User: What surface does this minibinder cover on its target, the ribonuclease VapC from Mycoplana azooxidifex?

Target: MEQGAVFQSNRSQAIRLPKAVALPDDVKRVDIVAVGRTRIIAPAGEAWDSWFEGAAATPDFMSERDQPALQVRDAFNRHHGQLCISSVTLMELIYGAEKSASQERNLAVVEGFAARLEVLPYDDIAANHTGQLRAELARNGTPIGPYDQLIAGHARSRGLIVVTNSRREFDRVAGLRIEDWTI

Starting binder: QPSLPERVIRRGGISYMTPLERALRLVERRLRELESSPDPAAHAREIRFLRRLRARLREEIRAEAARFRR

Backbone model:
């Protein structure tokens, strides 16, 4: 454990990292999380721009690739290092690529996408949450689709924020945090 | 037709960790590494620091989650 000096550099606060805790030379950017008086510094995740500028998925797997709305690309970059999908979602993406006429190309698109976020295994804790919410929704007479149940249970089990514009079904799930990045 | 990210978002397939939750997972990972090392006593100050930080993060996450009560 090391001590560092805090000082001013051109009207900005700065911290001198001792050699023993210096970041690797290839780290050019960091994410900084404030927790009260504490600051947590981690290397920044891979930028999404290279994925959005790379080879597109074919139309029979996904729609023809125009660039997505600028707000979606900006949101992905803004949340880099925090994004995740369930392995259930990965399964759906792999299925779509495997059934397409251009399997290798579309699998490479999926691989590049998955490499820029965290794929979370759907585990027994996720299953417990899914079972609980399924029973709760049935008692309330407000069921949601089986895929949505898995996603909601998984996200709730991990304390995640689900990003969707399909809020009506997900809003039925108690204890689920949701954001809509459209508009 | 929507792009791949827009279709995944529509299905609810994109999620993210809050900054606090991501910080907690980083702290927990480091603690596991140090506590399972061959000589945990050599890391005693760092382990104590990280345990306090973990406790603070859990408290703040619980407070944030109270708005979404089960």
């Amino acid at each position: 454990m090391e001590q560092g000096a805090v000082f001013q550099s051109n009207r900005s606060q700065a911290i001198r990292l001792p050699k023993a805790v210096a970041l690797p030379d290839d780290v050019k950017r960091v994410d900084i999380v404030a927790v009260g008086r504490t600051r947590i510094i981690a290397p920044a995740g891979e930028a999404w721009d290279s994925w959005f500028e790379g080879a597109a998925a074919t139309p029979d797997f996904m729609s023809e690739r125009d660039q997505p709305a600028l707000q979606v690309r900006d949101a992905f970059n803004r949340h880099h290092g925090q994004l995740c999908i369930s392995s259930v979602t990965l399964m759906e993406l792999i299925y779509g690529a495997e059934k397409s006429a251009s399997q290798e190309r579309n699998l490479a698109v999926v691989e590049g996408f998955a490499a820029r976020l965290e794929v979370l295994p759907y585990d027994d804790i996720a299953a417990n949450h899914t079972g609980q919410l399924r029973a709760e929704l049935a008692r309330n007479g407000t069921p949601i689709g089986p895929y949505d149940q898995l996603i909601a249970g998984h996200a709730r089990s991990r304390g995640l924020i689900v990003v969707t514009n399909s809020r009506r079904e997900f809003d039925r799930v108690a204890g689920l945090r949701i954001e809509d990045w459209t508009i | 037709q929507p792009s791949l990210p827009e279709r995944v978002i529509r299905r609810g397939g994109i999620s993210y960790m809050t900054p606090l939750e991501r910080a907690l997972r980083l702290v927990e990972r480091r603690l596991r590494e140090l506590e399972s090392s061959p000589d945990p006593a050599a890391h005693a100050r760092e382990i104590r620091f990280l345990r306090r930080l973990r406790a603070r993060l859990r408290e703040e996450i619980r407070a944030e989650a109270a708005r979404f009560r089960r």

Model: Its first helix lies against a hydrophobic patch around target W51, F61, M62 and F113. A short strand pairs with the target backbone at C84, I161 and V163, and the other helices reach toward V35, R158 and R177. All structures and binding effects here come from computation, not experiment.

User: Binder P2 hydrogen-bonds through its backbone to target S63, and L20 grazes A34 and V35. P2->N+L20->Y would impair recognition. True?

Model: Not true; predicted recognition stays steady. N2 rests on target W51 and A56, and Y20 on V35, but binder Q1 loses S63. Gains and losses may cancel, and the parent is unchanged.

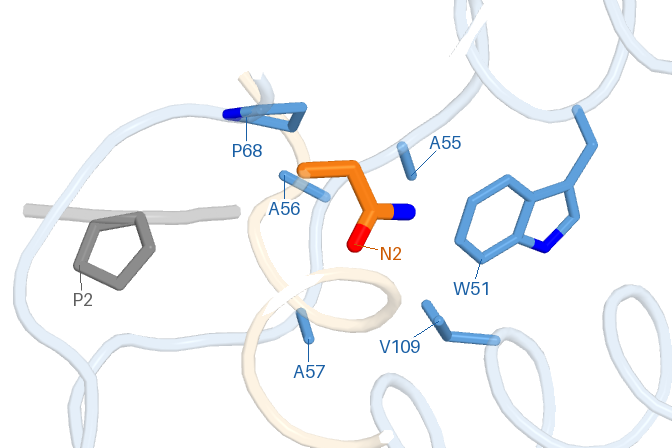
P2->N near target W51 and A56, with the old binder overlaid on the new pose: old side chain gray, new one orange, target residues blue. Dashes in these pictures mark polar contacts in a single prediction; a bond that most other predictions lack is treated as absent in the text.

User: Categorise P2->T+R70->K: affinity-enhancing, affinity-reducing or affinity-neutral. P2 has that bond to target S63, while R70 has no lasting contact.

Model: Affinity-neutral, as modelled, so the parent stays. T2 touches target W51, K70 remains free, and binder Q1 again leaves S63. Position 2 seems tolerant.

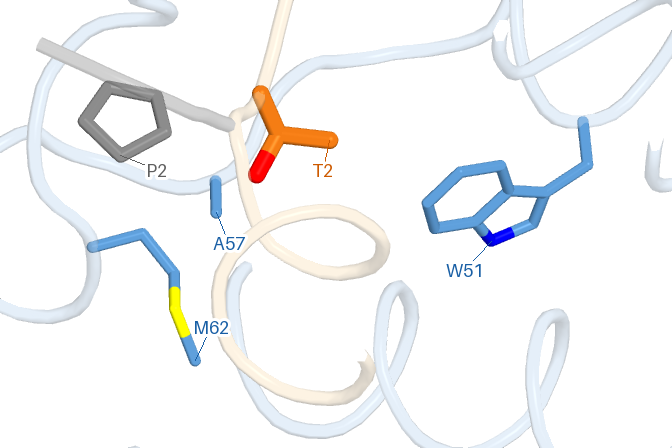
P2->T near target W51, A57 and M62, with the old binder overlaid on the new pose.

User: Y16, on the binder's strand, touches target H79, Q82, L83, I161, V163 and W181 and hydrogen-bonds to E179. Is Y16->I a good or bad idea for binding?

Model: Good idea; predicted affinity rises, and this becomes the parent. I16 gives up the E179 bond but keeps the backbone pairing with I161 and packs against V163. Its compact, beta-branched side chain probably suits the strand better than a ring.

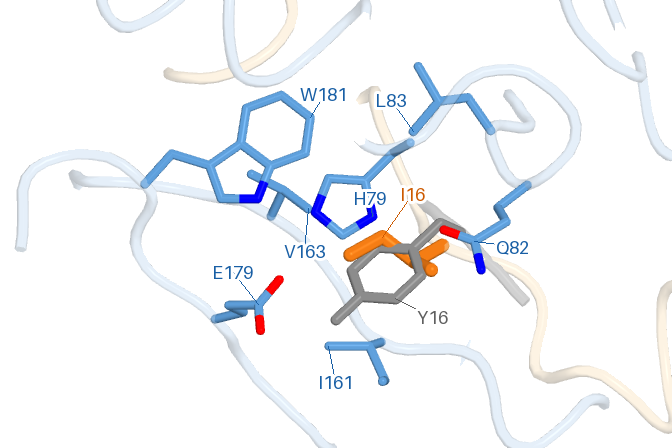
Y16->I among target H79, I161, V163, E179 and W181.

User: Binder S3 lies against target D66, Q67 and P68. I14 packs against F76, F113 and V163, also pairing with V163's backbone. With S3->W+I14->A, is binding tightened or loosened?

Model: Greatly loosened, by the look of the prediction, which finds no reliable pose. Alanine may leave a hydrophobic gap, or tryptophan may crowd the target's loop; this mutant cannot separate the two.

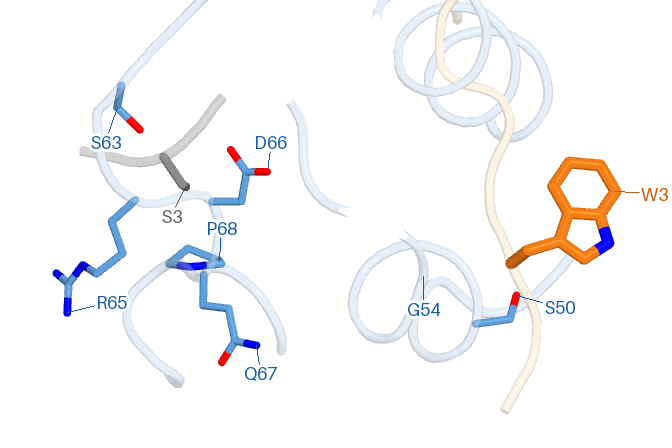
S3->W near target D66, Q67 and P68, overlaid on the parent's pose.

User: Binder R7 touches target M62, and R29 forms a salt bridge with E118. R7->Y+R29->H would impair recognition. True?

Model: Not true; recognition is predicted to improve, and both replacements carry forward. Y7 spans target M62 and L93, H29 hydrogen-bonds to E118, and binder Q1 gains bonds to the backbone of P59 and F61. A ring plausibly suits that greasy patch, though neither replacement earns the credit alone.

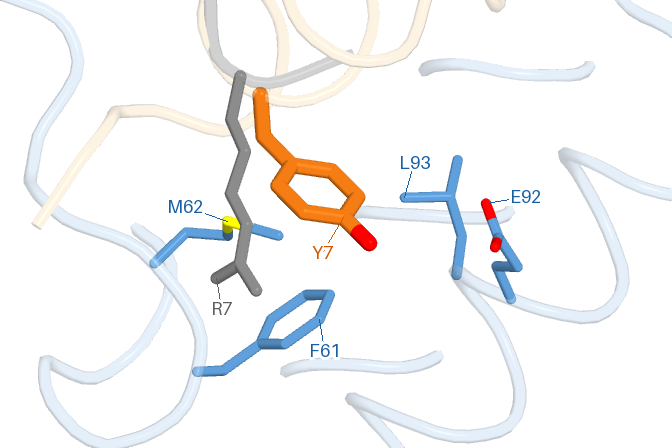
R7->Y beside target F61, M62, E92 and L93.

User: P19, at the start of the binder's second helix, rests on target V33. How would you categorise P19->A?

Model: Strongly affinity-reducing in the prediction, with no trustworthy placement left. That small contact hardly explains it; proline's rigidity may set the turn from strand to helix.

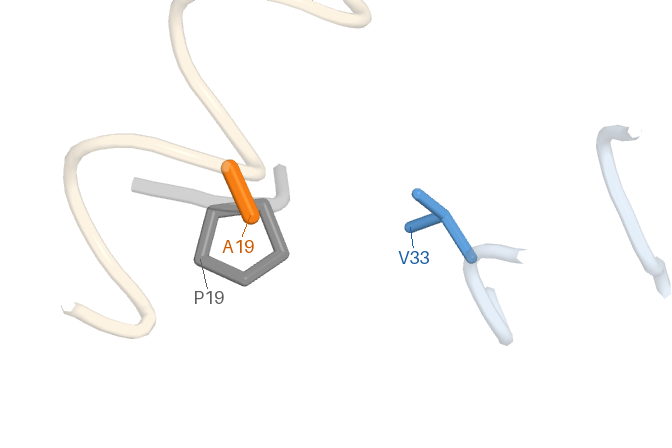
P19->A beside target V33, overlaid on the parent's pose.

User: In the current parent, I16 touches target H79, V163 and W181 and pairs with I161. I16->F: good idea or bad?

Model: Bad idea; computed binding drops sharply, and the binder has no convincing pose. A ring seems to fit poorly here. The original tyrosine may have compensated through its bond to target E179, which phenylalanine cannot make.

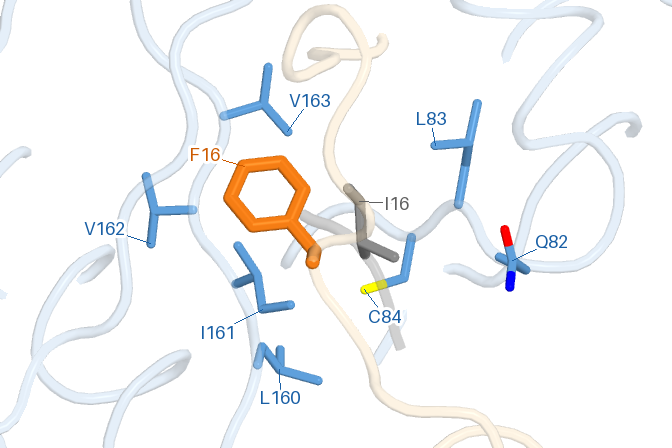
I16->F near target L83, I161 and V163, overlaid on the parent's pose.

User: Binder L4 nestles among target W51, F61, M62, L93 and F113, while F68 lies on R177. Does L4->I+F68->W tighten or loosen binding?

Model: It loosens predicted binding, so neither is kept. I4 retains those neighbours and adds V109, and W68 stays on R177, but binder I14 loses F113 and Q1 loses M62. Isoleucine's branching may unsettle the helix, though tryptophan could also be responsible.

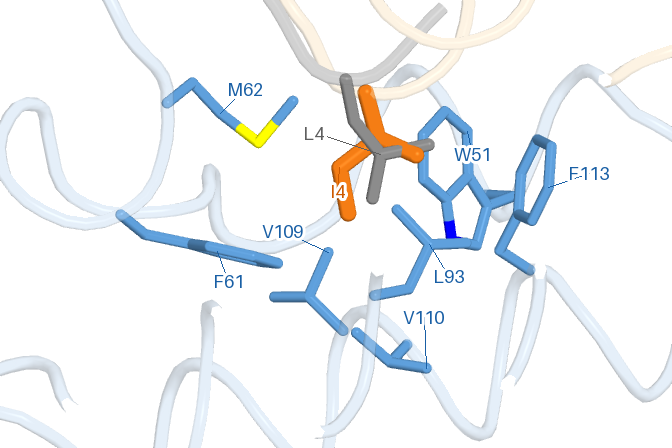
L4->I among target W51, F61, M62, L93, V109 and F113.

User: Binder G13, just before the strand, brushes target C84, I85, S86 and T89, and R45 touches M1. G13->P+R45->E would impair recognition. True?

Model: True, and severely: the prediction no longer settles on a pose. Proline may forbid a backbone shape that glycine allows, but the charge reversal at 45 could contribute.

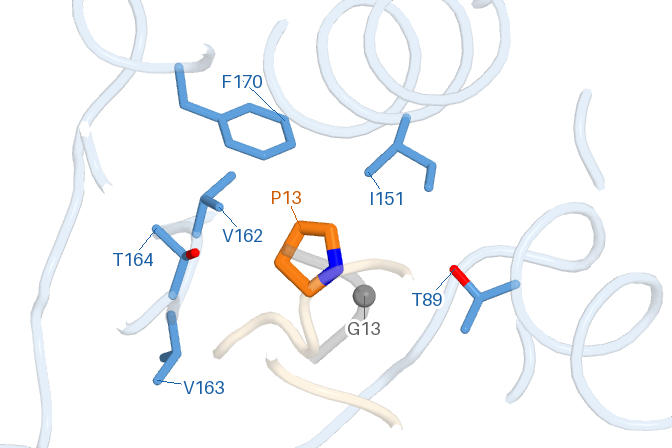
G13->P near target T89, V163 and T164, overlaid on the parent's pose.

User: Binder M17 pairs with target Q82's backbone and touches Q82, C84 and E118. E28 only skims R158. Which category fits M17->V+E28->W?

Model: Affinity-reducing, as computed, so the parent stands. V17 holds Q82 but no longer reaches C84 or E118, W28 finds no stable partner, and binder E21 loses its salt bridge to R158. Shorter reach and less negative charge near R158 are both plausible causes.

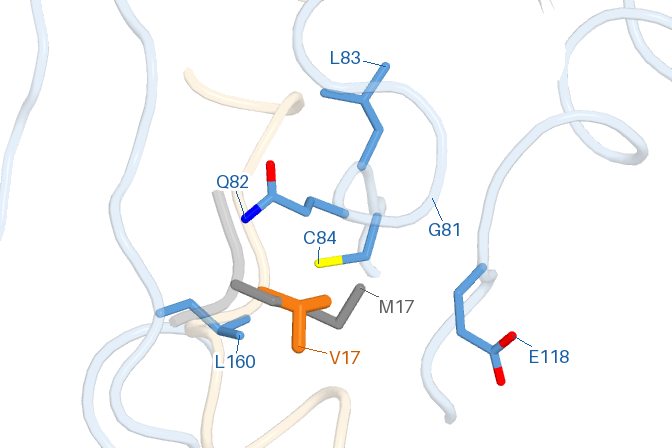
M17->V beside target Q82, C84 and E118.

User: Binder I9 touches target V163, T164 and W181, with a backbone bond to T164, and R11 forms a salt bridge with E92. Is I9->W+R11->H a good idea?

Model: Neither good nor bad, really; predicted binding holds steady, and the parent remains. W9 lies against target V72, N165, W181 and T182, while H11 hydrogen-bonds to E64. This looks like an even trade of contacts.

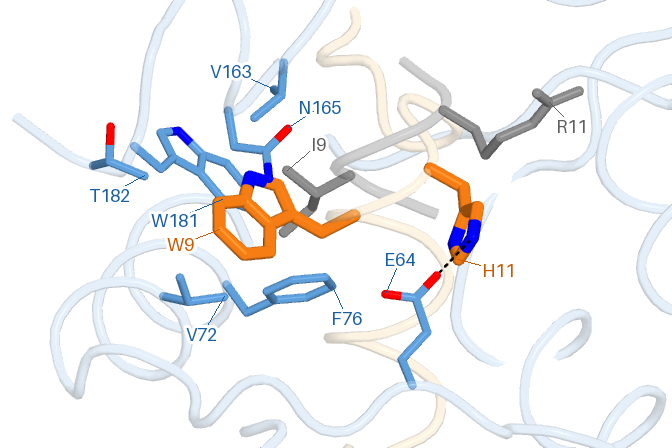
I9->W+R11->H near target E64, V72, N165, W181 and T182.

User: Binder L4 contacts target W51, F61, M62, L93 and F113. With L4->A, is binding tightened or loosened?

Model: Loosened a great deal, according to the model. A4 reaches only W51 and M62, and binder Q1 loses its hold on P59, F61 and M62. This lone replacement suggests that the pocket needs leucine's hydrophobic bulk.

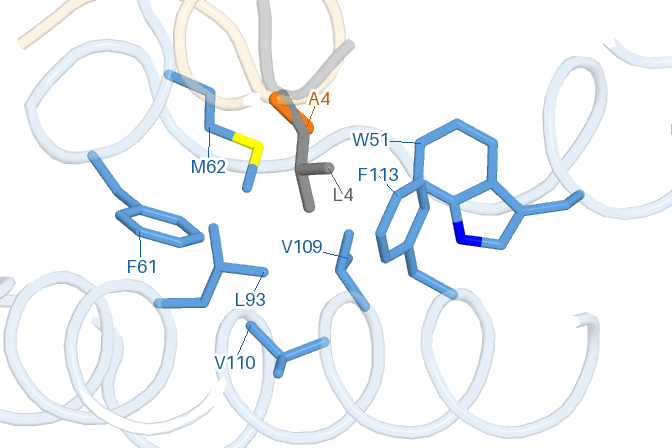
L4->A among target W51, F61, M62, L93 and F113.

User: Binder R22 forms a salt bridge with target D31 and bonds to the backbone of P43 and G81. E60 is just within reach of V35. R22->K+E60->D would impair recognition. True?

Model: Not true; modelled recognition is about level, leaving the parent in place. K22 keeps D31 and G81 but drops P43, and D60 has no lasting contact. Lysine's positive charge apparently suffices.

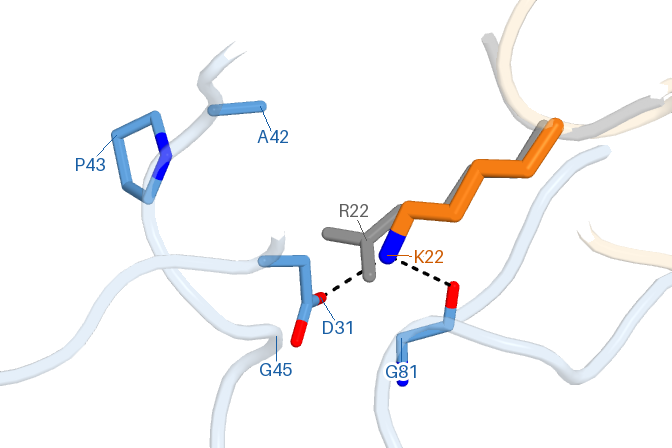
R22->K near target D31, P43 and G81.

User: Binder L20 grazes target V33, A34 and V35. R25 forms a salt bridge with E118, touches L120 and sits near the like-charged R158. Categorise L20->D+R25->H.

Model: Predicted affinity-neutral, and not carried forward. D20 stays peripheral, while H25 hydrogen-bonds to target E118 and still touches L120. Relief from R158's repulsion may offset the lost salt bridge.

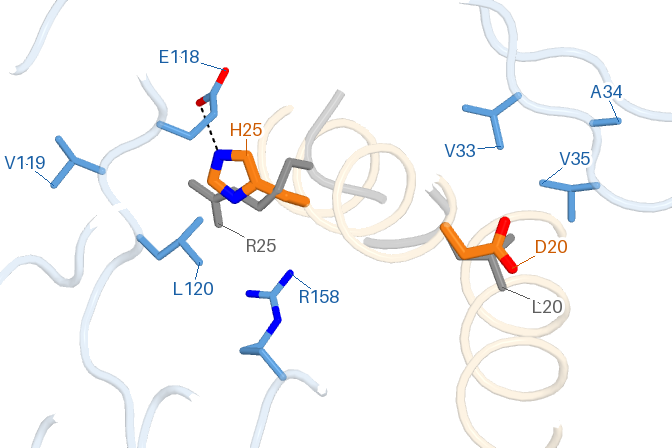
L20->D+R25->H near target V35, E118, L120 and R158.

User: R25 still has those contacts with target E118 and L120, and A65, on the binder's third helix, has no steady partner. R25->V+A65->V: good idea or bad?

Model: Good idea; computed affinity rises, and both are kept. V25 packs against target E118 and V65 against R156. Binder I61 now touches R158, and R69 gains a hydrogen bond to Q132 and a salt bridge to E136. The histidine mutant also shed the charge at 25 without a gain, so closer seating of the third helix may matter, though the replacements are not separated.

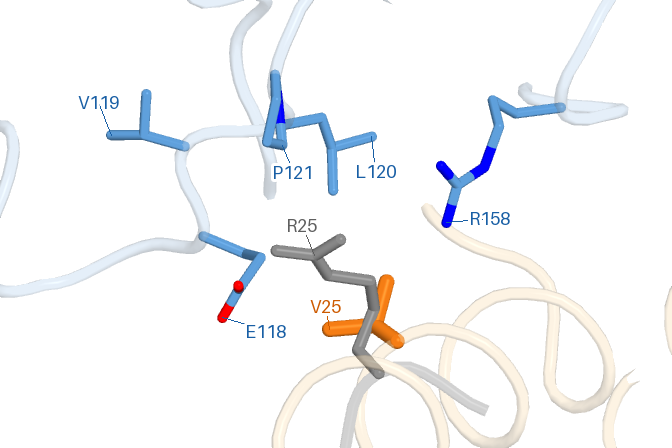
R25->V near target E118, L120 and R158.

User: Which design comes out best overall?

Model: The one carrying R7->Y+Y16->I+R25->V+R29->H+A65->V, which has a confidently modelled interface and is predicted to bind far better than the start.

Final binder: QPSLPEYVIRRGGISIMTPLERALVLVEHRLRELESSPDPAAHAREIRFLRRLRARLREEIRAEVARFRR

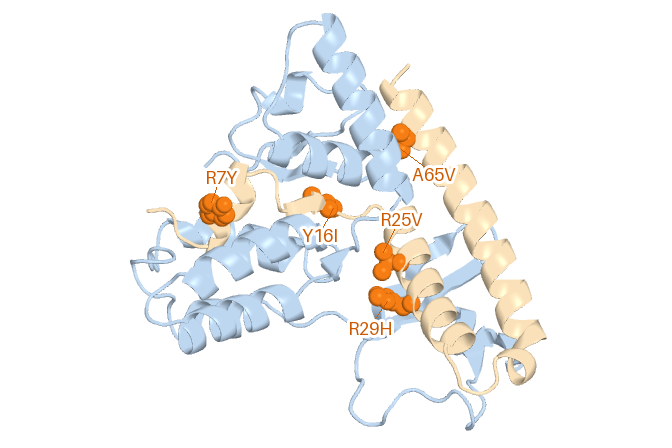
The final complex, target pale blue and binder pale orange, with side chains that differ from the start as orange spheres.

User: So what does this target want from a binder?

Model: The predictions favor leucine at binder position 4, filling the pocket by target W51 and F113, a compact branched residue at 16 beside V163, and proline at 19. They disfavor alanine at 4 or 19 and phenylalanine at 16.

Evidence from paired replacements is less certain. It favors tyrosine at 7 over target M62 and L93, histidine at 29 by E118, and valines at 25 and 65. It also suggests keeping binder G13, I14 and M17, and acidic residues facing target R158. Positions 2, 9, 11 and 20 appear more forgiving, and 22 accepts either arginine or lysine opposite target D31.